The target is the gamma subunit of caffeine dehydrogenase, from Pseudomonadota: MTEISIKINGEEIATDVESRLSLADFIRDHRRLTGTHLGCEHGVCGACTVLMDGEPVRSCITLAGVSNGSEITTIEGFDDDEPMSQLRQAFHENHALQCGYCTPGMLVAARDIVTRLPDAEEDRVRLELAGNLCRCTGYVGIVKAILSVLEKRRT

The starting binder is a nanobody: QVQLQESGGGLVQAGSSLRLACAATGSDVSGYVLGWYRQAPGKQRGMVAIIASNGMPDYADSVKGRFTISRDNAKNTVYLQMNSLKPEDTATYYCHALDTRRKFSRRPRPEYWGQGTQVTVSS

Folding the sequences together gives this model.
């Protein structure tokens, strides 16, 4: 058992966790935040992507025990987030919401792109998205949605 | 730490084919996004092709139908088959690897470049 103190979506949580417990399992099972999805569980598909200290991580390969002192934001934590609101609308308009399974991780990855890479062009967007595998949705709509948000955010 | 070594470049006539290879050493890259980029003199480095860990490729419009990217995870190697080469394909070709599997927020995402290999296509 490892003692941890972490903040998830603004809530401080202090508890003991098993040393082998993944951050994804902690989020889903202990905190009942099931918007974080599990796919491959080897870190390669990206369905489990969350923010840790503002940066995207693959929660299925992150141990809860080593997340002590971190701030975690899951898809449920973006209700009043302007970049996420823009992205949700753009995904809807570009028909990028066809499969619910990969969408939460894809939206978190998209938010990282538009906030971290405001000058990104299509080639960089495609590269960043290639790490989020999705068989349900073609990337054309997702790429268009991200590019449209990047344009709106430029002056 | 990953090191990328390109091979297979050279001087060829228009219409010819070349196959580039990039061997990765130091770590297993089977979970990485791998790619090929090129830079001609006076131009910015641009994407040619990328391939996801599951083998799904993506191509620049200028090379679709002529170039094929593939990966052999057992050999830790990515390939670029270049058919119907044109003088406009003349550039230094760079191998690229990006590990998208970040599990620690305060570390740079591992991103690696090869040294480059010259491809020259004469008319």
């Amino acid at each position: 058992m490892t003692e941890i103190s972490i903040k998830i979506n603004g809530e401080e949580i202090a508890t003991d966790v098993e040393s082998r417990l993944s951050l994804a399992d902690f989020i889903r099972d202990h905190r009942r935040l099931t918007g974080t999805h599990l796919g491959c569980e080897h870190g390669v598909c990206g369905a489990c992507t969350v923010l840790m200290d503002g940066e995207p991580v693959r929660s299925c390969i992150t141990l809860a025990g080593v997340s002590n002192g971190s701030e975690i934001t899951t898809i449920e934590g973006f209700d009043d987030d302007e970049p996420m609101s823009q992205l949700r609308q753009a995904f809807h308009e570009n028909h990028a919401l066809q499969c619910g399974y990969c969408t939460p991780g894809m939206l978190v990855a998209a938010r990282d792109i538009v906030t971290r890479l405001p000058d990104a062009e299509e080639d960089r967007v495609r590269l960043e998205l290639a790490g989020n595998l999705c068989r349900c949705t073609g990337y054309v709509g997702i790429v268009k949605a991200i590019l449209s948000v990047l344009e709106k955010r430029r002056t | 730490q990953v090191q990328l070594q390109e091979s297979g470049g050279g001087l060829v006539q228009a219409g010819s084919s070349l196959r580039l290879a990039c061997a990765a050493t130091g770590s297993d890259v089977s979970g990485y996004v791998l790619g090929w980029y090129r830079q001609a003199p006076g131009k910015q480095r641009g994407m040619v092709a990328i391939i996801a860990s599951n083998g799904m490729p993506d191509y620049a419009d200028s090379v679709k139908g002529r170039f094929t990217i593939s990966r052999d995870n057992a050999k830790n190697t990515v390939y670029l088959q270049m058919n119907s080469l044109k003088p406009e394909d003349t550039a230094t070709y760079y191998c690229h690897a990006l590990d998208t599997r970040r599990k620690f927020s305060r570390r740079p995402r591992p991103e690696y470049w090869g040294q480059g290999t010259q491809v020259t296509v004469s008319s």

Residues are numbered sequentially along each chain, not by an antibody scheme. One side of the target's site is a helical stretch from D123 to G131, with L133 and Y139 nearby, which meets the binder's CDR1, CDR2, framework and part of CDR3. The rest of CDR3 reaches the target's strand residues M52 and E55 to R58, and loops bearing G43, V44, I61 and T62.

Every structure here is computed, and every effect comes from comparing predicted interfaces, not from measurement. Each candidate mutates the parent, the best binder so far.

## Position 58

Plainly, does D58M help or harm binding? It is predicted to harm it badly. The binder's D58, in CDR2, lies against the target's R126 and forms a salt bridge with it. Methionine cannot pair with that charge, a likely reason why this candidate has no reliable pose. The parent stays.

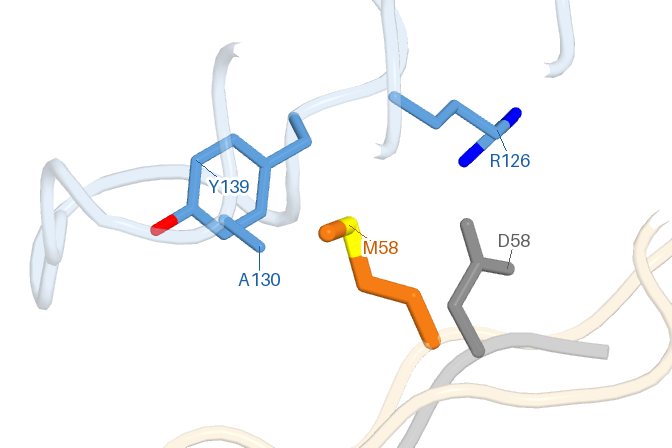
D58M near the target's R126, A130 and Y139, with the old side chain gray, the new one orange and target residues blue. Throughout, dashed lines are the polar contacts of just the one model drawn; the text counts only contacts that most of the models share.

## Positions 50 and 106

Would I50V with R106W hurt how the binder sticks? Yes, it is predicted to hurt severely, and both are dropped. In the parent, I50 of CDR2 rests on the target's L127, while R106 of CDR3 only grazes the target's E55. Valine shortens a hydrophobic contact and tryptophan swaps charge for bulk, but no convincing complex emerges to show which matters.

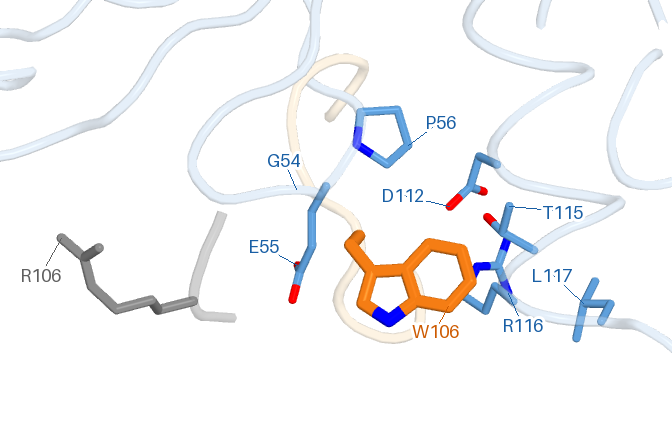
R106W, laid onto the parent's pose, near the target's E55, P56 and R116.

## Positions 98 and 101

Do L98F and R101A disrupt association with the target? No, predicted association is about the same. In CDR3, F98 keeps leucine's contact with the target's L127 and adds E128, while A101 only brushes the loop where arginine lay against the target's G43 and V44. Elsewhere, hydrogen bonds to the target's R126 and D53 disappear. Gains and losses may cancel, and the parent stays.

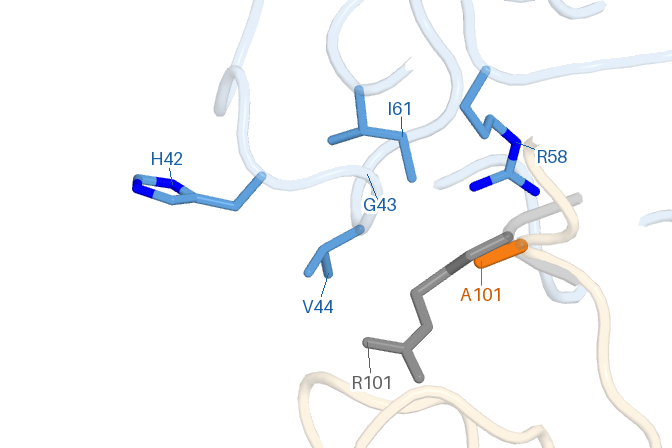
R101A beside the target's G43, V44, R58 and I61.

## Positions 100 and 103

How does T100F with K103P rate as a change to binding? Beneficial, most likely. In CDR3, T100 touches the target's G131 and makes a backbone hydrogen bond to R58; F100 instead packs against R58, E128 and G131. P103 gives up lysine's contacts with the target's I61 and T62. The ring's broader packing or proline's stiffness could be responsible, and the pair goes forward as the new parent.

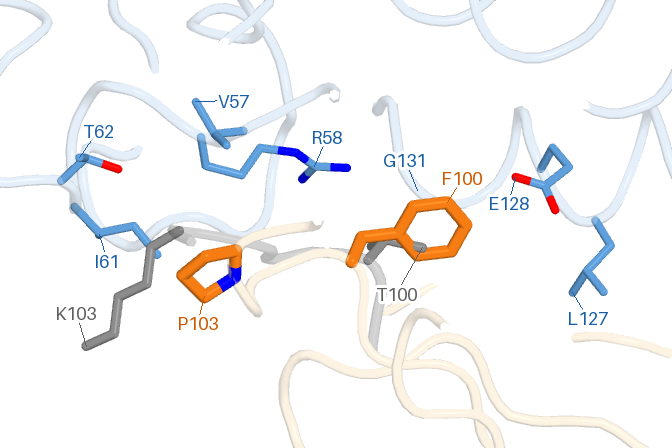
T100F and K103P among the target's R58, I61, T62, E128 and G131.

## Positions 33 and 52

Would you expect V33Y with A52V to destabilise the complex? Yes, it is likely much less stable, with no dependable pose, so neither is kept. The binder's V33, in CDR1, sits on the target's A130, and A52, in CDR2, lies just at the edge of A130 and L133. Enlarging both may crowd the end of this helix.

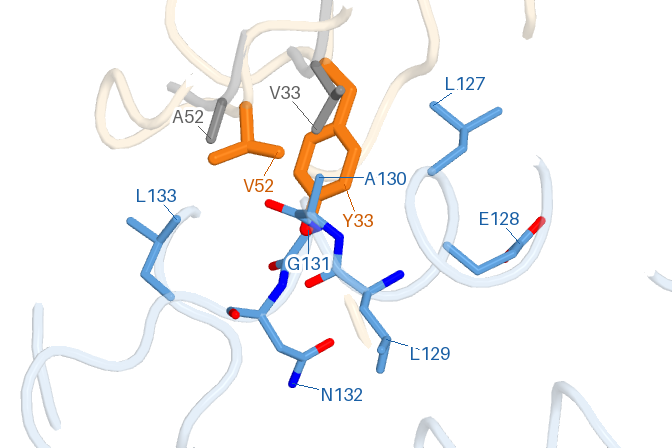
V33Y and A52V, laid onto the parent's pose, near the target's A130, G131 and L133.

## Positions 33 and 101

Do V33I and R101I help or harm binding? They harm it greatly in the prediction, and are discarded. I33 adds the target's L127 to its contact with A130, but I101 keeps only G43, losing arginine's reach to I61. The binder's D58 also stops packing against the target's R126. These modest shifts do not readily explain so large a loss.

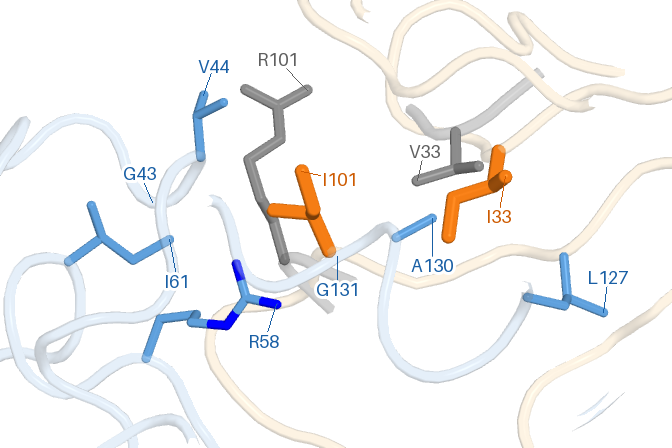
R101I and V33I with the target's G43, I61, L127 and A130.

## Positions 100 and 101

Would F100L with R101Y hurt the binder's hold? Yes, a large loss is predicted, so the parent stands. Of phenylalanine's three target partners, L100 retains only E128. Y101 leaves the target's G43 and I61 for R58 and G131, and the binder's D58 again loses its packing on the target's R126. Tyrosine seems to take over ground that F100 covered while abandoning its own.

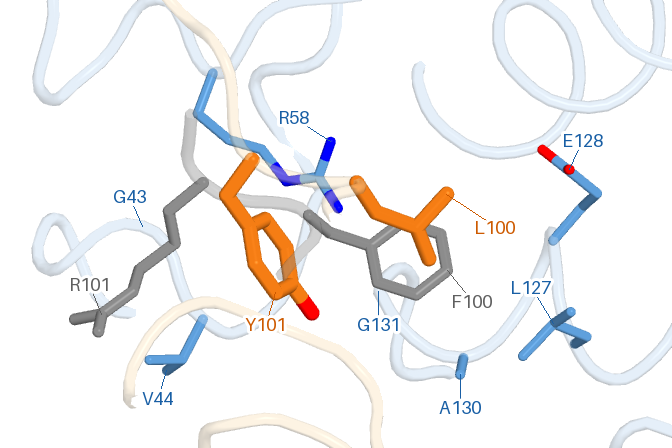
R101Y and F100L near the target's G43, R58, E128 and G131.

## Positions 52 and 104

Do A52L and F104P disrupt association? Yes, the prediction is for weaker association, and neither is retained. Both gain contacts: L52 settles against the target's A130, L133 and Y139, and P104, in CDR3, meets P56 and R116 where phenylalanine had no stable partner. However, the binder's R109 and E111 lose their salt bridges to the target's E128 and R124, and F100 leaves R58. The local gains may come at the cost of displacing CDR3.

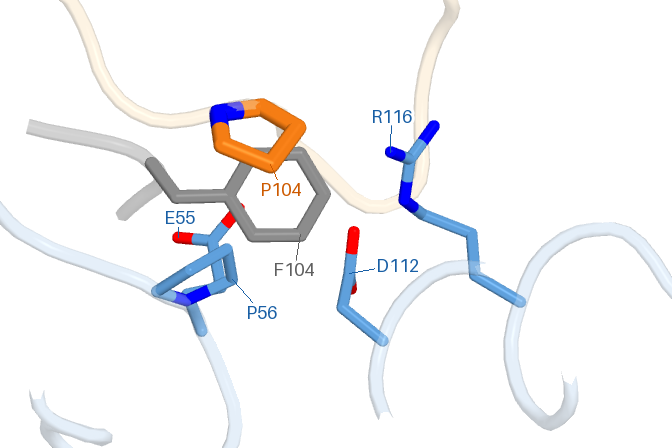
F104P near the target's E55, P56 and R116.

## Positions 58 and 106

How would you rate D58W with R106H? Most likely beneficial for binding. W58 gives up the salt bridge but lies against the target's R126 and E122. Unlike methionine, tryptophan offers arginine a broad aromatic face, which may substitute for charge pairing. H106 hydrogen-bonds to the target's E55, where arginine held no steady contact. Either mutation could supply the gain, and both enter the parent.

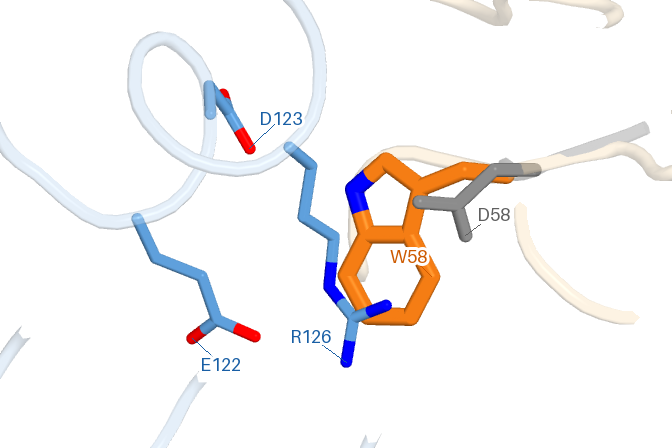
D58W beside the target's E122, D123 and R126.

## Position 105

Should S105P destabilise the complex? No, the complex is likely stabilised, and this candidate becomes the parent. In CDR3, proline touches the same target residues as serine, M52 and E55. Its nonpolar ring may fit methionine better, or its restricted backbone may hold the loop in a shape suited to binding.

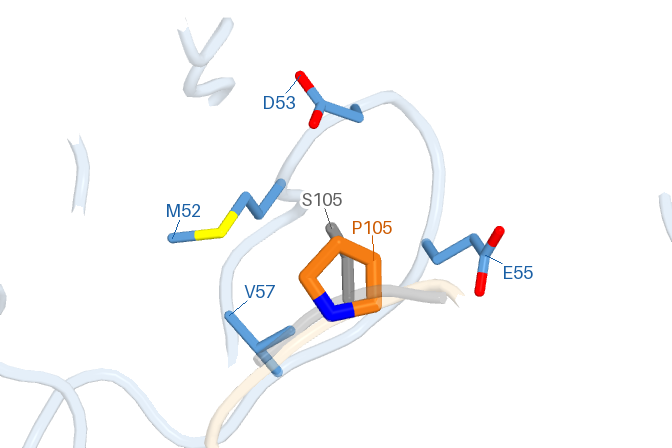
S105P against the target's M52 and E55.

## Positions 102 and 106

Do R102G and H106Q help or harm? They are expected to harm binding, so the parent is unchanged. The binder's R102 makes a salt bridge with the target's E55 and hydrogen bonds to the backbone of P56 and R58, while H106 also bonds to E55. Neither replacement keeps a lasting contact. The binder's R107 picks up E55, apparently without making up for that network.

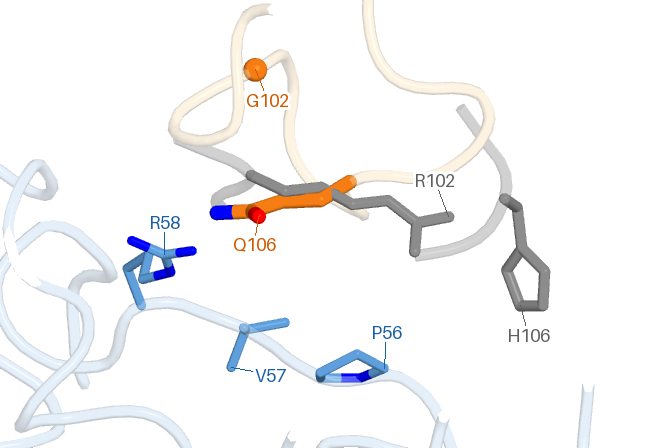
R102G and H106Q near the target's P56, V57 and R58, with the parent laid onto the new pose.

## Lysine at 105

Would P105K hurt how the binder sticks? Yes, it is predicted to hurt, and proline stays. Lysine keeps the target's M52 and adds a salt bridge to D53 and a hydrogen bond to S70. Yet the binder's R102 loses its salt bridge to the target's E55 and its backbone bond to R58, and P103 slips off I61. This suggests that proline supports its neighbours.

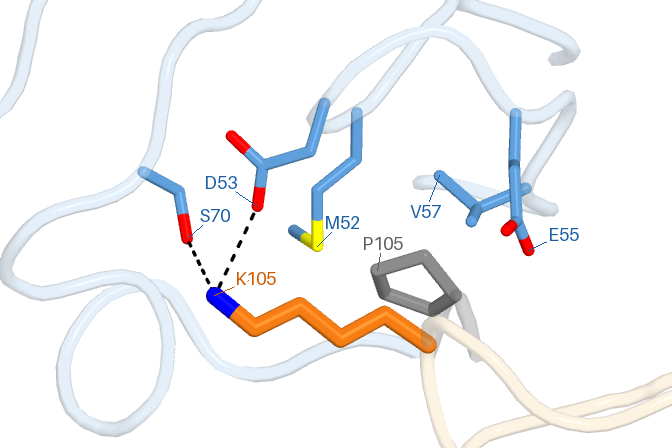
P105K among the target's M52, D53, E55 and S70.

## Positions 58 and 103

Do W58V and P103K disrupt association? Yes, predicted association suffers heavily, no trustworthy pose is found, and both are rejected. By now the parent's W58 covers the target's R126 and Y139, and P103 touches I61 and makes a backbone hydrogen bond to T62. Lysine was accommodated at 103 in the starting design, so suspicion falls on valine, with neither charge nor aromatic face, though the pair cannot be separated.

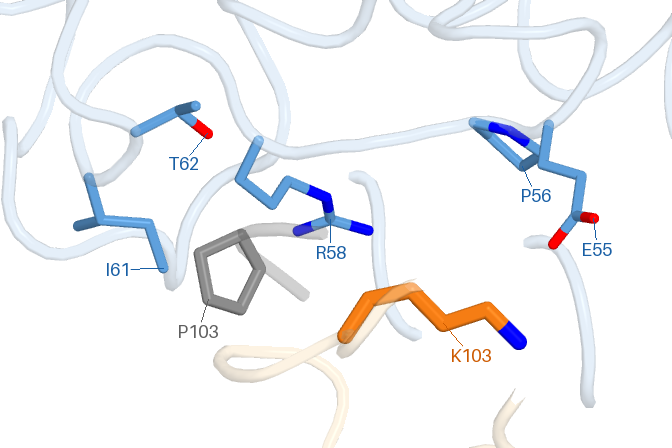
P103K, laid onto the parent's pose, near the target's R58, I61 and T62.

## Asparagine at 105

How does P105N rate for binding? Harmful, most likely, and it is set aside. Asparagine holds neither M52 nor E55 of the target, and the binder's R102 and P103 lose the same contacts as with lysine. Two different replacements causing the same damage strengthens the inference that proline shapes the loop.

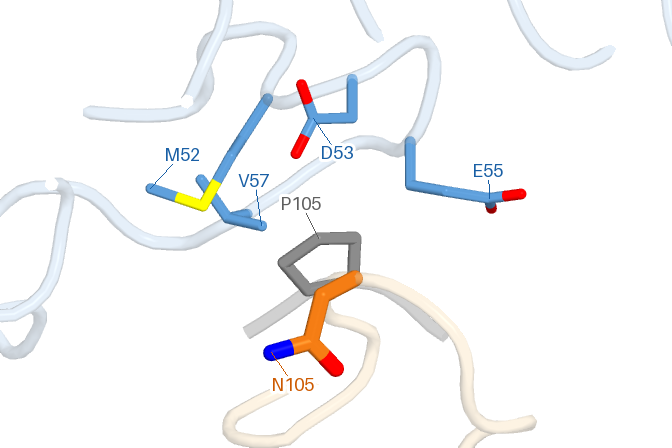
P105N near the target's M52, D53 and E55.

## Positions 102 and 109

Would you expect R102Y with R109G to destabilise the complex? Yes, it is likely destabilised, and the parent remains. Y102 trades arginine's polar network for packing on the target's I61, while the binder's P103 loses I61 and T62, and F104 loses V66. Further along CDR3, G109 removes a positive charge from near the target's R116 and R124, but also the salt bridge to E128. Any relief from repulsion seems outweighed.

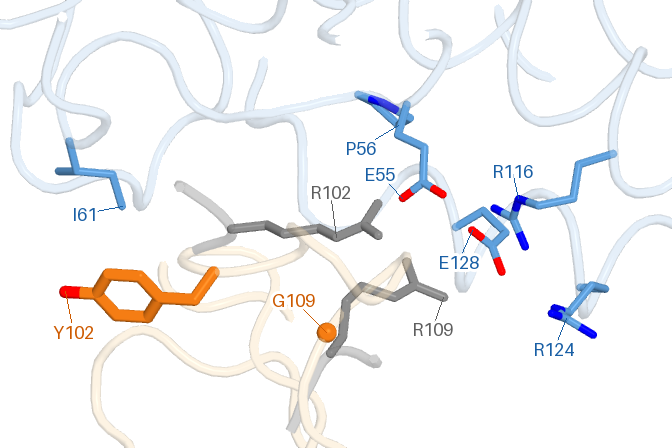
R102Y and R109G with the target's E55, I61, R116, R124 and E128.

## Position 103

Does P103S help or harm binding? Neither, really, according to the prediction. Serine packs against the target's I61 and T62, though without proline's backbone hydrogen bond to T62, and the binder's P105 gains contact with the target's D53. Proline seems dispensable here, but with no clear gain the parent is kept.

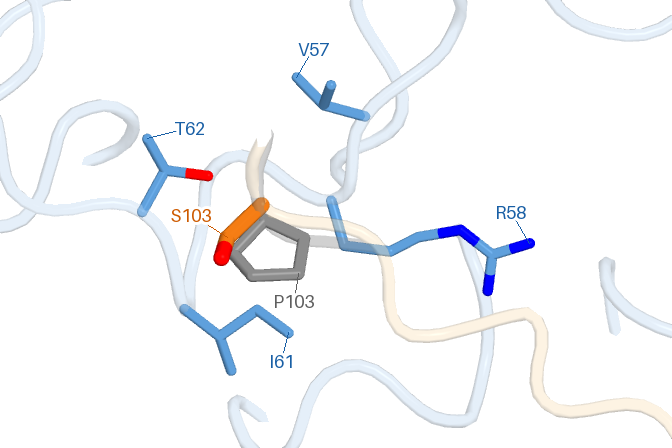
P103S beside the target's I61 and T62.

## Positions 52 and 54

Would A52F with N54L hurt the binder's hold? Yes, it is predicted to, and neither is adopted. In CDR2, F52 packs against the target's A130, L133 and Y139, which alanine hardly reached, and L54 touches L133 as asparagine did. The contacts do not explain the loss.

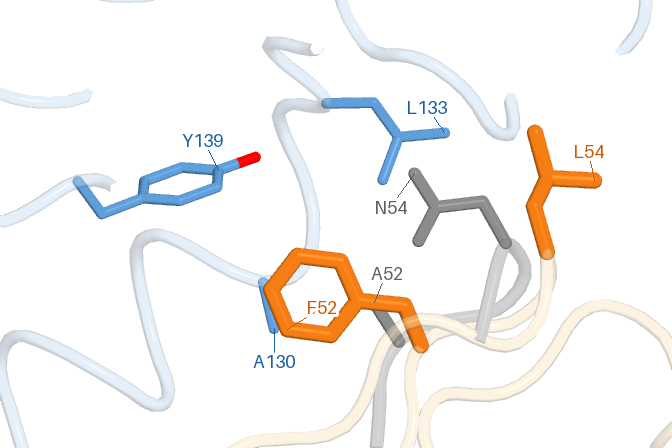
A52F and N54L against the target's A130, L133 and Y139.

## What this target wants

The best design is the S105P candidate, which also carries D58W, T100F, K103P and R106H. It has a confidently modelled interface and is predicted to bind far better than the starting nanobody.

Its sequence is: QVQLQESGGGLVQAGSSLRLACAATGSDVSGYVLGWYRQAPGKQRGMVAIIASNGMPWYADSVKGRFTISRDNAKNTVYLQMNSLKPEDTATYYCHALDFRRPFPHRPRPEYWGQGTQVTVSS

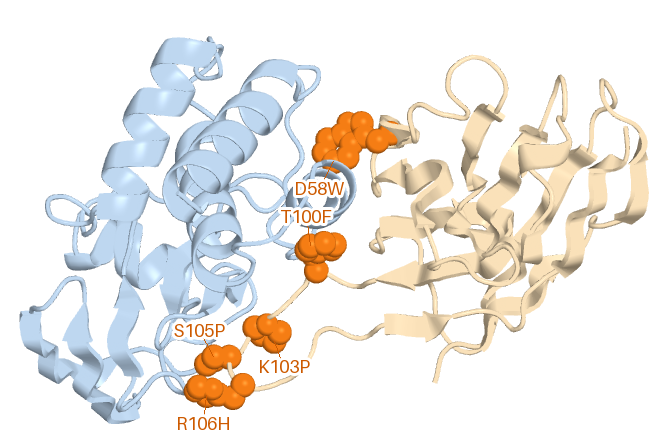
The final complex, with the target pale blue, the binder pale orange and side chains that differ from the start as orange spheres.

Along the target's helix, the predictions favor modest hydrophobic side chains: the binder's V33 on A130, and I50 and L98 on L127. They favor aromatics at binder positions 58, against the target's R126 and Y139, and 100, against E128 and G131, although each arrived alongside a second mutation.

At the target's strand, they favor R102 and H106 as polar partners for E55, with proline at 105, the one gain traced to a single mutation. Position 103 accepts proline or serine.

They disfavor an aliphatic residue at 58, a flexible polar one at 105, and replacing R102. Every candidate that enlarges 33 or 52, or puts isoleucine or tyrosine at 101, also fares worse, though always with another mutation present. Above all, they discourage gaining a local contact at the expense of CDR3's existing bonds to the target.